# Swapping side chains in an antibody against the molybdopterin synthase sulfur carrier subunit

Target: MSGTVNVKILFFAKAREIFGKSVDYLEVETPITHKNLLEIIVNHYSLNQLRNQIILSINQDFLEPGDQILTLKPGDELAVIPPLSGG

Starting antibody Fv: VH: EVQLVESGGGLVQPGRSLRLSCAASGFTSSYSVDHWARQVPGKGLEWVSGIDTILKRIEYADSVKGRFAMSRDNAKNSLYLEMNSLRTEDTALYYCAKLYVTVKDGTLYIGGVWGQGTTVTVSS VL: DIQMTQSPSSLSASVGDRVTITCRASQSVSKELSWYQQKPGKAPKLLINSASTLQSGVPPWFSGSGSGTDFTLTISSLQPEDFATYYCQQYEAVPWTFGQGTKVEIK

The site spans target strand residues such as F12, I55 and I81, helix residues K14 and E17, the Q60–P65 loop and the P82–G87 tail. Numbering runs sequentially along each chain, with no antibody scheme.

All structures and binding effects here are computed, not measured. Each design is built on the reference, the best sequence so far.

## Heavy-chain T53->Y + L108->H

Problem: Suppose both swaps are present. Is this a poorer binder?

Solution: Yes, it is predicted to be far poorer, with no reliable placement on the target. Heavy-chain T53 only grazes target E64, whereas L108 rests on target F12 and I81. Polar histidine may suit that greasy patch badly, but neither swap is isolated.

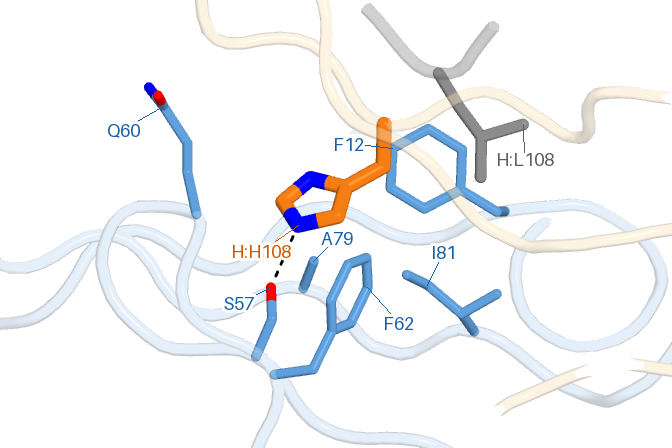
Heavy-chain L108->H near target F12 and I81, with the old side chain gray, the new one orange and the target blue. Here and below, any dashes link polar atoms that lie close in one sampled model; some don't hold up in repeat predictions, and the text doesn't count them.

## Heavy-chain Y31->F + R57->L

Problem: Does this pair weaken binding?

Solution: Yes, sharply, in the prediction. Heavy-chain F31 still lies against target I55 and F62 but lacks the tyrosine's hydrogen bond to the target L84 backbone. Heavy-chain L57 trades a hydrogen bond to the target N52 backbone for packing on target Q53. Either loss could matter.

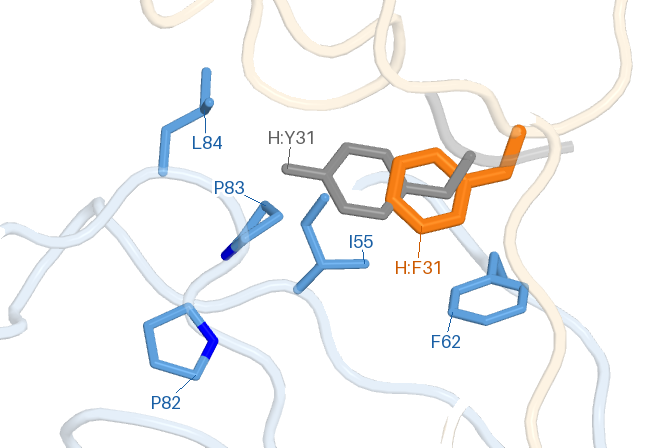
Heavy-chain Y31->F beside target I55, F62, P83 and L84.

## Heavy-chain Y31->I + D52->T

Problem: Would these swaps improve the binder?

Solution: Probably not; it looks far worse, and the model cannot dock it confidently. Isoleucine has neither the ring nor the hydroxyl of heavy-chain Y31, a plausible cause. Heavy-chain D52, which only brushes target I55 and P83, changes too.

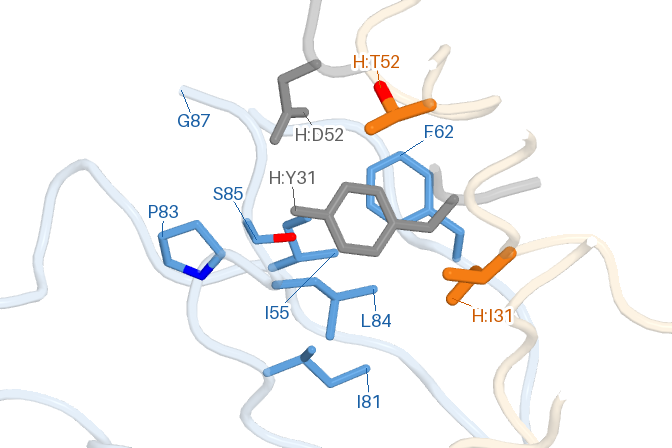
Heavy-chain Y31->I + D52->T near target I55, F62, P83 and L84.

## Heavy-chain D105->K

Problem: Is this variant stronger or weaker than the reference?

Solution: Neither; predicted binding is equivalent. Both side chains barely reach target Q60, which may be why reversing the charge matters so little.

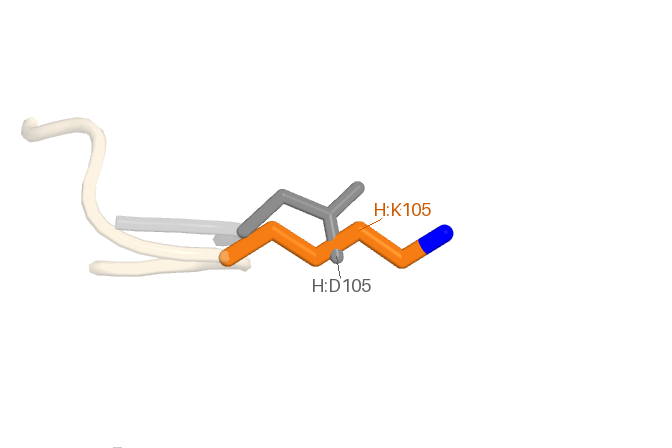
Heavy-chain D105->K, with no target residue near enough to draw.

## Light-chain Y91->H + A93->G

Problem: With these swaps, is the antibody a poorer binder?

Solution: No, it is predicted to be about as good. Light-chain Y91 skims target L84 and S85, while H91 makes a backbone-to-backbone hydrogen bond with target G86, to no evident benefit. Light-chain position 93 has no lasting contact either way.

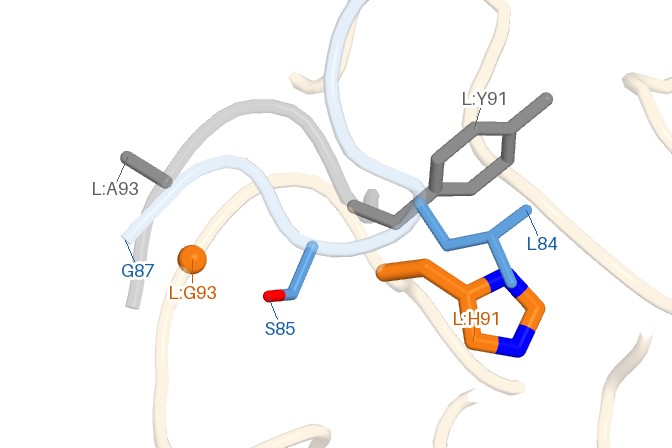
Light-chain Y91->H + A93->G near target L84, S85 and G87.

## Heavy-chain G50->Y

Problem: Does this swap weaken binding?

Solution: No, computed binding looks unaffected. The new ring reaches target S85, which glycine does not, and heavy-chain V33 and D52 also engage that serine. The contacts don't explain why nothing is gained.

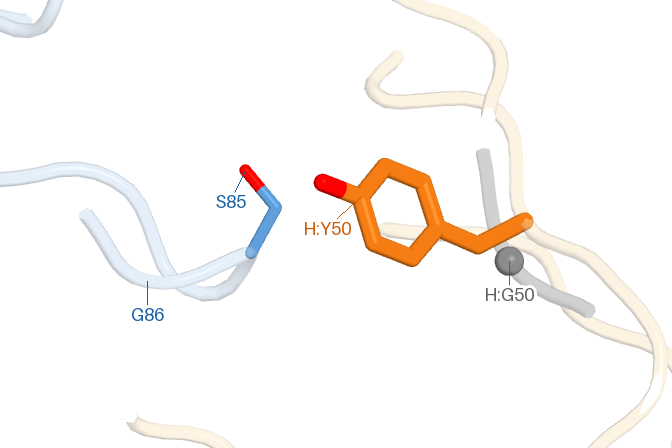
Heavy-chain G50->Y beside target S85 and G86.

## Heavy-chain V101->A + light-chain S30->Y

Problem: Would this pair make the binder better?

Solution: Probably, yes, and it becomes the reference. Light-chain S30 hardly meets target E17, but the longer Y30 hydrogen-bonds to it and packs against target A13, K14 and E17. Heavy-chain A101 keeps valine's contacts with target F62 and L84, while heavy-chain Y31 gains target I81 and D52 bonds to target S85. Either swap may contribute.

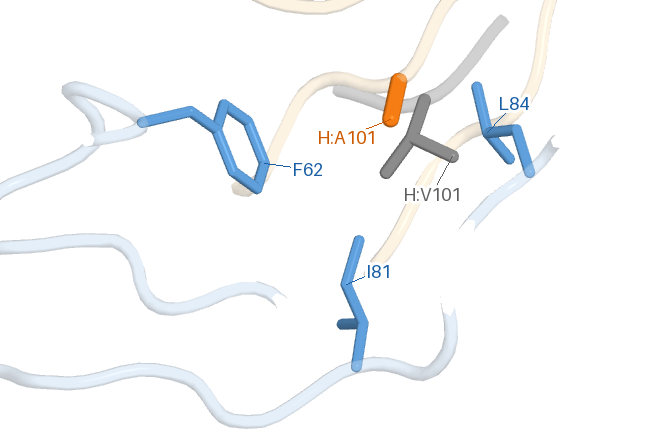
Heavy-chain V101->A beside target F62, I81 and L84.

## Heavy-chain V103->S

Problem: Is this a stronger or a weaker binder than the reference?

Solution: A weaker one, as modelled. Valine sits on target A79, whereas serine contacts target Q60. Heavy-chain S30 and D52 lose hydrogen bonds to target F62 and S85, respectively. A small polar group probably fills this largely hydrophobic spot poorly.

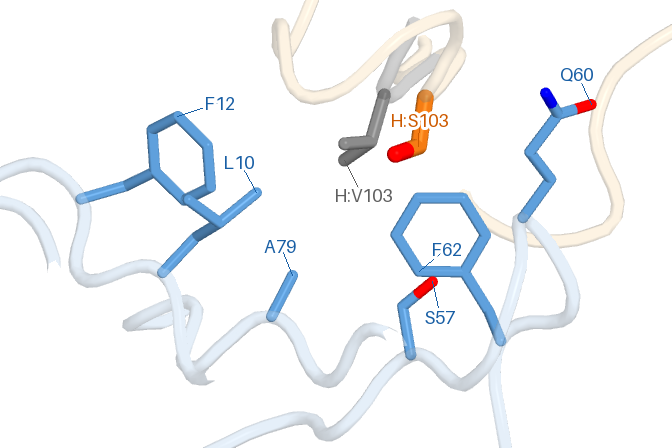
Heavy-chain V103->S near target Q60, F62 and A79.

## Heavy-chain Y31->F

Problem: Suppose this swap comes alone. Is the binder poorer?

Solution: Yes, it is predicted to be much poorer, with no dependable pose. Only the hydroxyl is removed, suggesting that the hydrogen bond to the target L84 backbone anchors the ring among target I55, F62 and I81. That fits both earlier designs lacking heavy-chain Y31.

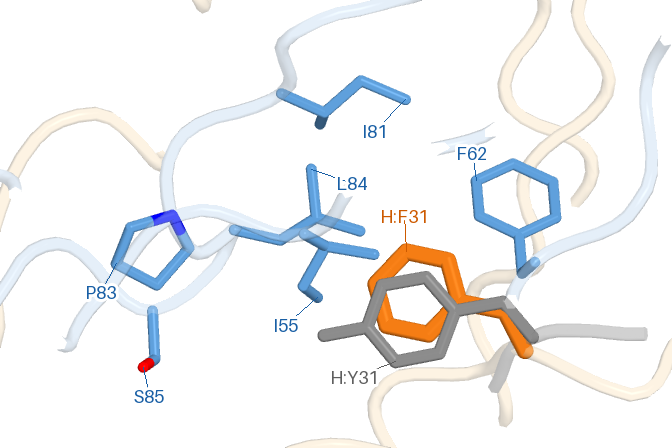
Heavy-chain Y31->F among target I55, F62, I81 and L84.

## Heavy-chain R57->Q + light-chain E92->D

Problem: Do these swaps weaken binding?

Solution: No, predicted binding holds steady. Heavy-chain Q57 gives up arginine's hydrogen bonds to target S85 and G86. Light-chain D92 loses a backbone bond to target G87 but keeps the salt bridge to target K14. The lost bonds appear dispensable here.

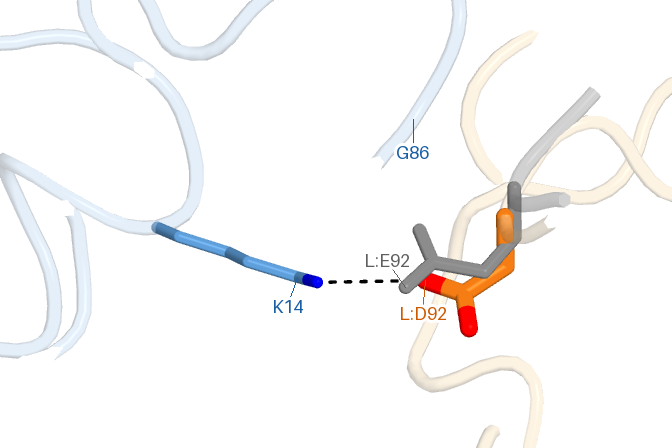
Light-chain E92->D beside target K14 and G86.

## Heavy-chain A101->V + light-chain V94->A

Problem: Would this combination improve the binder?

Solution: Probably not; it looks worse. Heavy-chain V101 meets target F62 and L84 just as alanine does, but the heavy-chain Y31 contact with target I81 and the D52 bond to target S85 vanish. Both appeared alongside A101, hinting that valine crowds its neighbours. However, light-chain A94 also loses a faint touch on target S85, so the cause is uncertain.

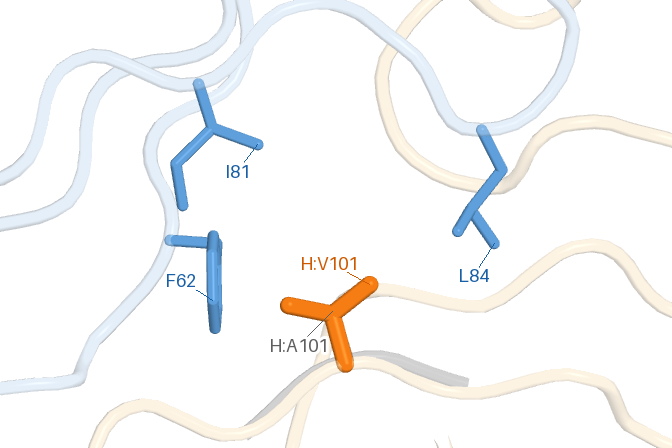
Heavy-chain A101->V beside target F62, I81 and L84.

## Heavy-chain T53->Y + Y100->F

Problem: Is this variant stronger or weaker than the reference?

Solution: Neither; it is expected to bind equivalently. Heavy-chain Y53 finds no stable partner, and either ring at 100 only skims target L84. Tolerance of Y53 here points toward L108->H as the trouble in the first design, though the backgrounds differ.

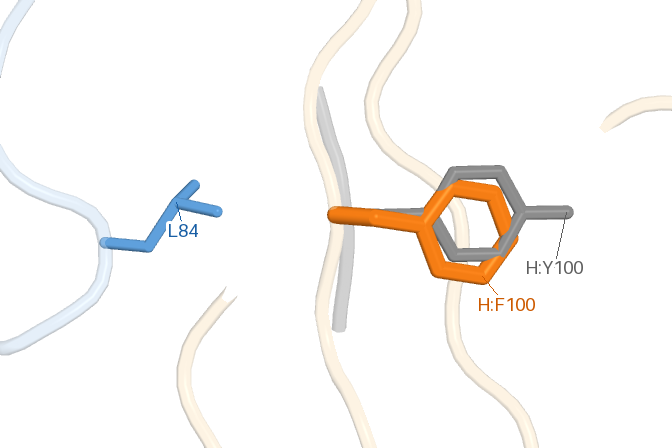
Heavy-chain Y100->F near target L84.

## Heavy-chain T107->W

Problem: With tryptophan here, is the binder poorer?

Solution: No, it is modelled as about equally good. Like threonine, the large ring merely brushes target F12, so its bulk apparently goes unused.

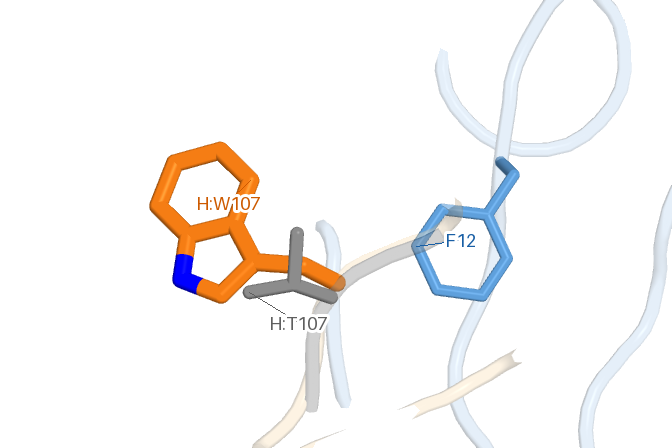
Heavy-chain T107->W near target F12.

## Heavy-chain V103->I

Problem: Does this swap weaken binding?

Solution: No, it strengthens predicted binding and becomes the reference. Valine contacts target A79, while isoleucine, one carbon larger, lies against target Q60 and F62. Serine also reached target Q60 yet fared worse, so hydrophobic contact with target F62 is the likelier benefit.

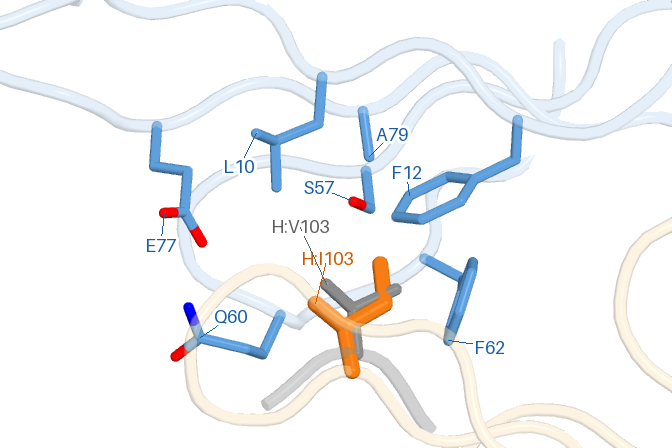
Heavy-chain V103->I near target Q60, F62 and A79.

## Heavy-chain T53->V

Problem: Would this swap make the binder better?

Solution: Probably not; it looks unchanged. Neither side chain holds a target contact, consistent with a position outside the interface.

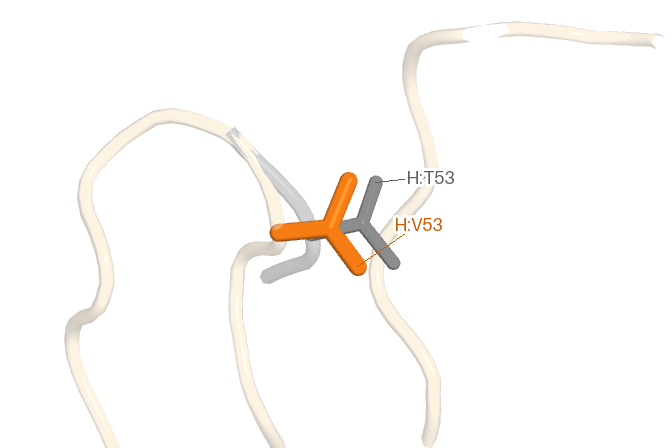
Heavy-chain T53->V, with no target residue within drawing range.

## Heavy-chain D52->S + I54->V

Problem: Is this a stronger or a weaker binder than the reference?

Solution: A far weaker one, by prediction. Heavy-chain S52 bonds to the target G87 backbone instead of target S85, and the shorter V54 keeps target I55 but loses F62 and L63. Hydrogen bonds from heavy-chain R57 and light-chain Y30 also disappear. Shortening both side chains may unsettle the fit, but their shares are unknown.

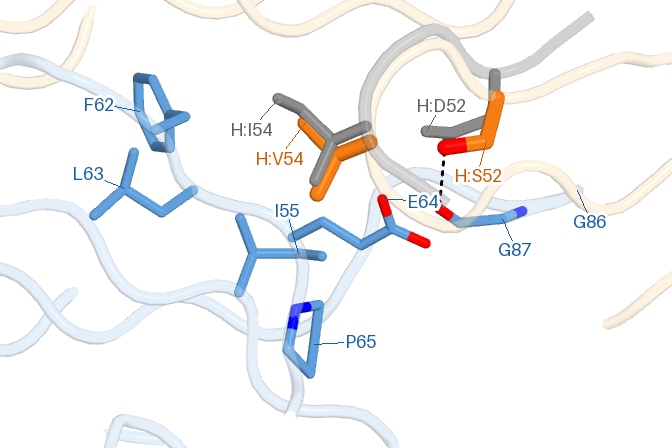
Heavy-chain D52->S + I54->V near target I55, F62, L63 and G87.

## Heavy-chain L99->F + G106->E

Problem: Suppose both swaps are made. Is the binder poorer?

Solution: No, it is predicted to be better, and becomes the reference. Heavy-chain F99 packs against target L84, which leucine only grazes. Heavy-chain G106 scarcely reaches the target, while E106 lies on target L10 and forms a salt bridge with target K8, despite the like charge of target E77 nearby. Either swap could supply the gain.

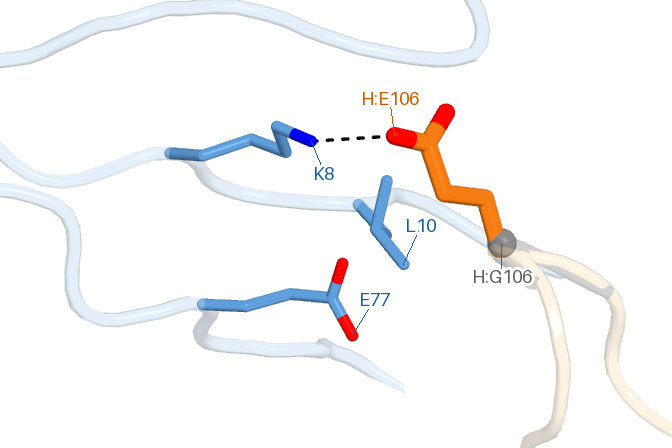
Heavy-chain G106->E beside target K8, L10 and E77.

## What this target wants

The best design carries heavy-chain L99->F + V101->A + V103->I + G106->E and light-chain S30->Y. Its interface is confidently modelled, and its predicted binding is far better than the starting antibody's.

Final sequence: VH: EVQLVESGGGLVQPGRSLRLSCAASGFTSSYSVDHWARQVPGKGLEWVSGIDTILKRIEYADSVKGRFAMSRDNAKNSLYLEMNSLRTEDTALYYCAKFYATIKDETLYIGGVWGQGTTVTVSS VL: DIQMTQSPSSLSASVGDRVTITCRASQSVYKELSWYQQKPGKAPKLLINSASTLQSGVPPWFSGSGSGTDFTLTISSLQPEDFATYYCQQYEAVPWTFGQGTKVEIK

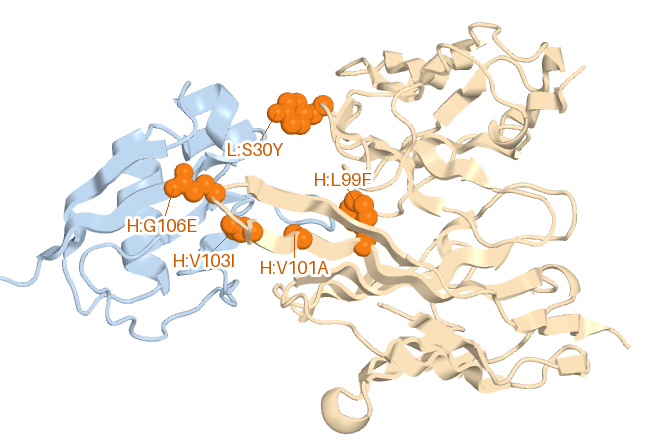
The final complex, with the target pale blue, the binder pale orange and changed side chains as orange spheres.

The predictions favor tyrosine at heavy-chain 31, with its ring on target I55, F62 and I81 and its hydroxyl available to the target L84 backbone. They also favor hydrophobic cover around it, most clearly isoleucine at heavy-chain 103. Heavy-chain I54, F99, A101 and L108 fit that picture, though none is tested alone.

Paired swaps likewise support polar partners: heavy-chain D52 for target S85, heavy-chain E106 for target K8, and light-chain Y30 for target E17. Either acid at light-chain 92 pairs with target K14.

The predictions argue against replacing heavy-chain Y31, putting a small polar residue at heavy-chain 103, or shortening heavy-chain 52 and 54 together, and more tentatively against histidine at heavy-chain 108. The swaps tried at heavy-chain 50, 105 and 107, and valine at 53, offer little either way.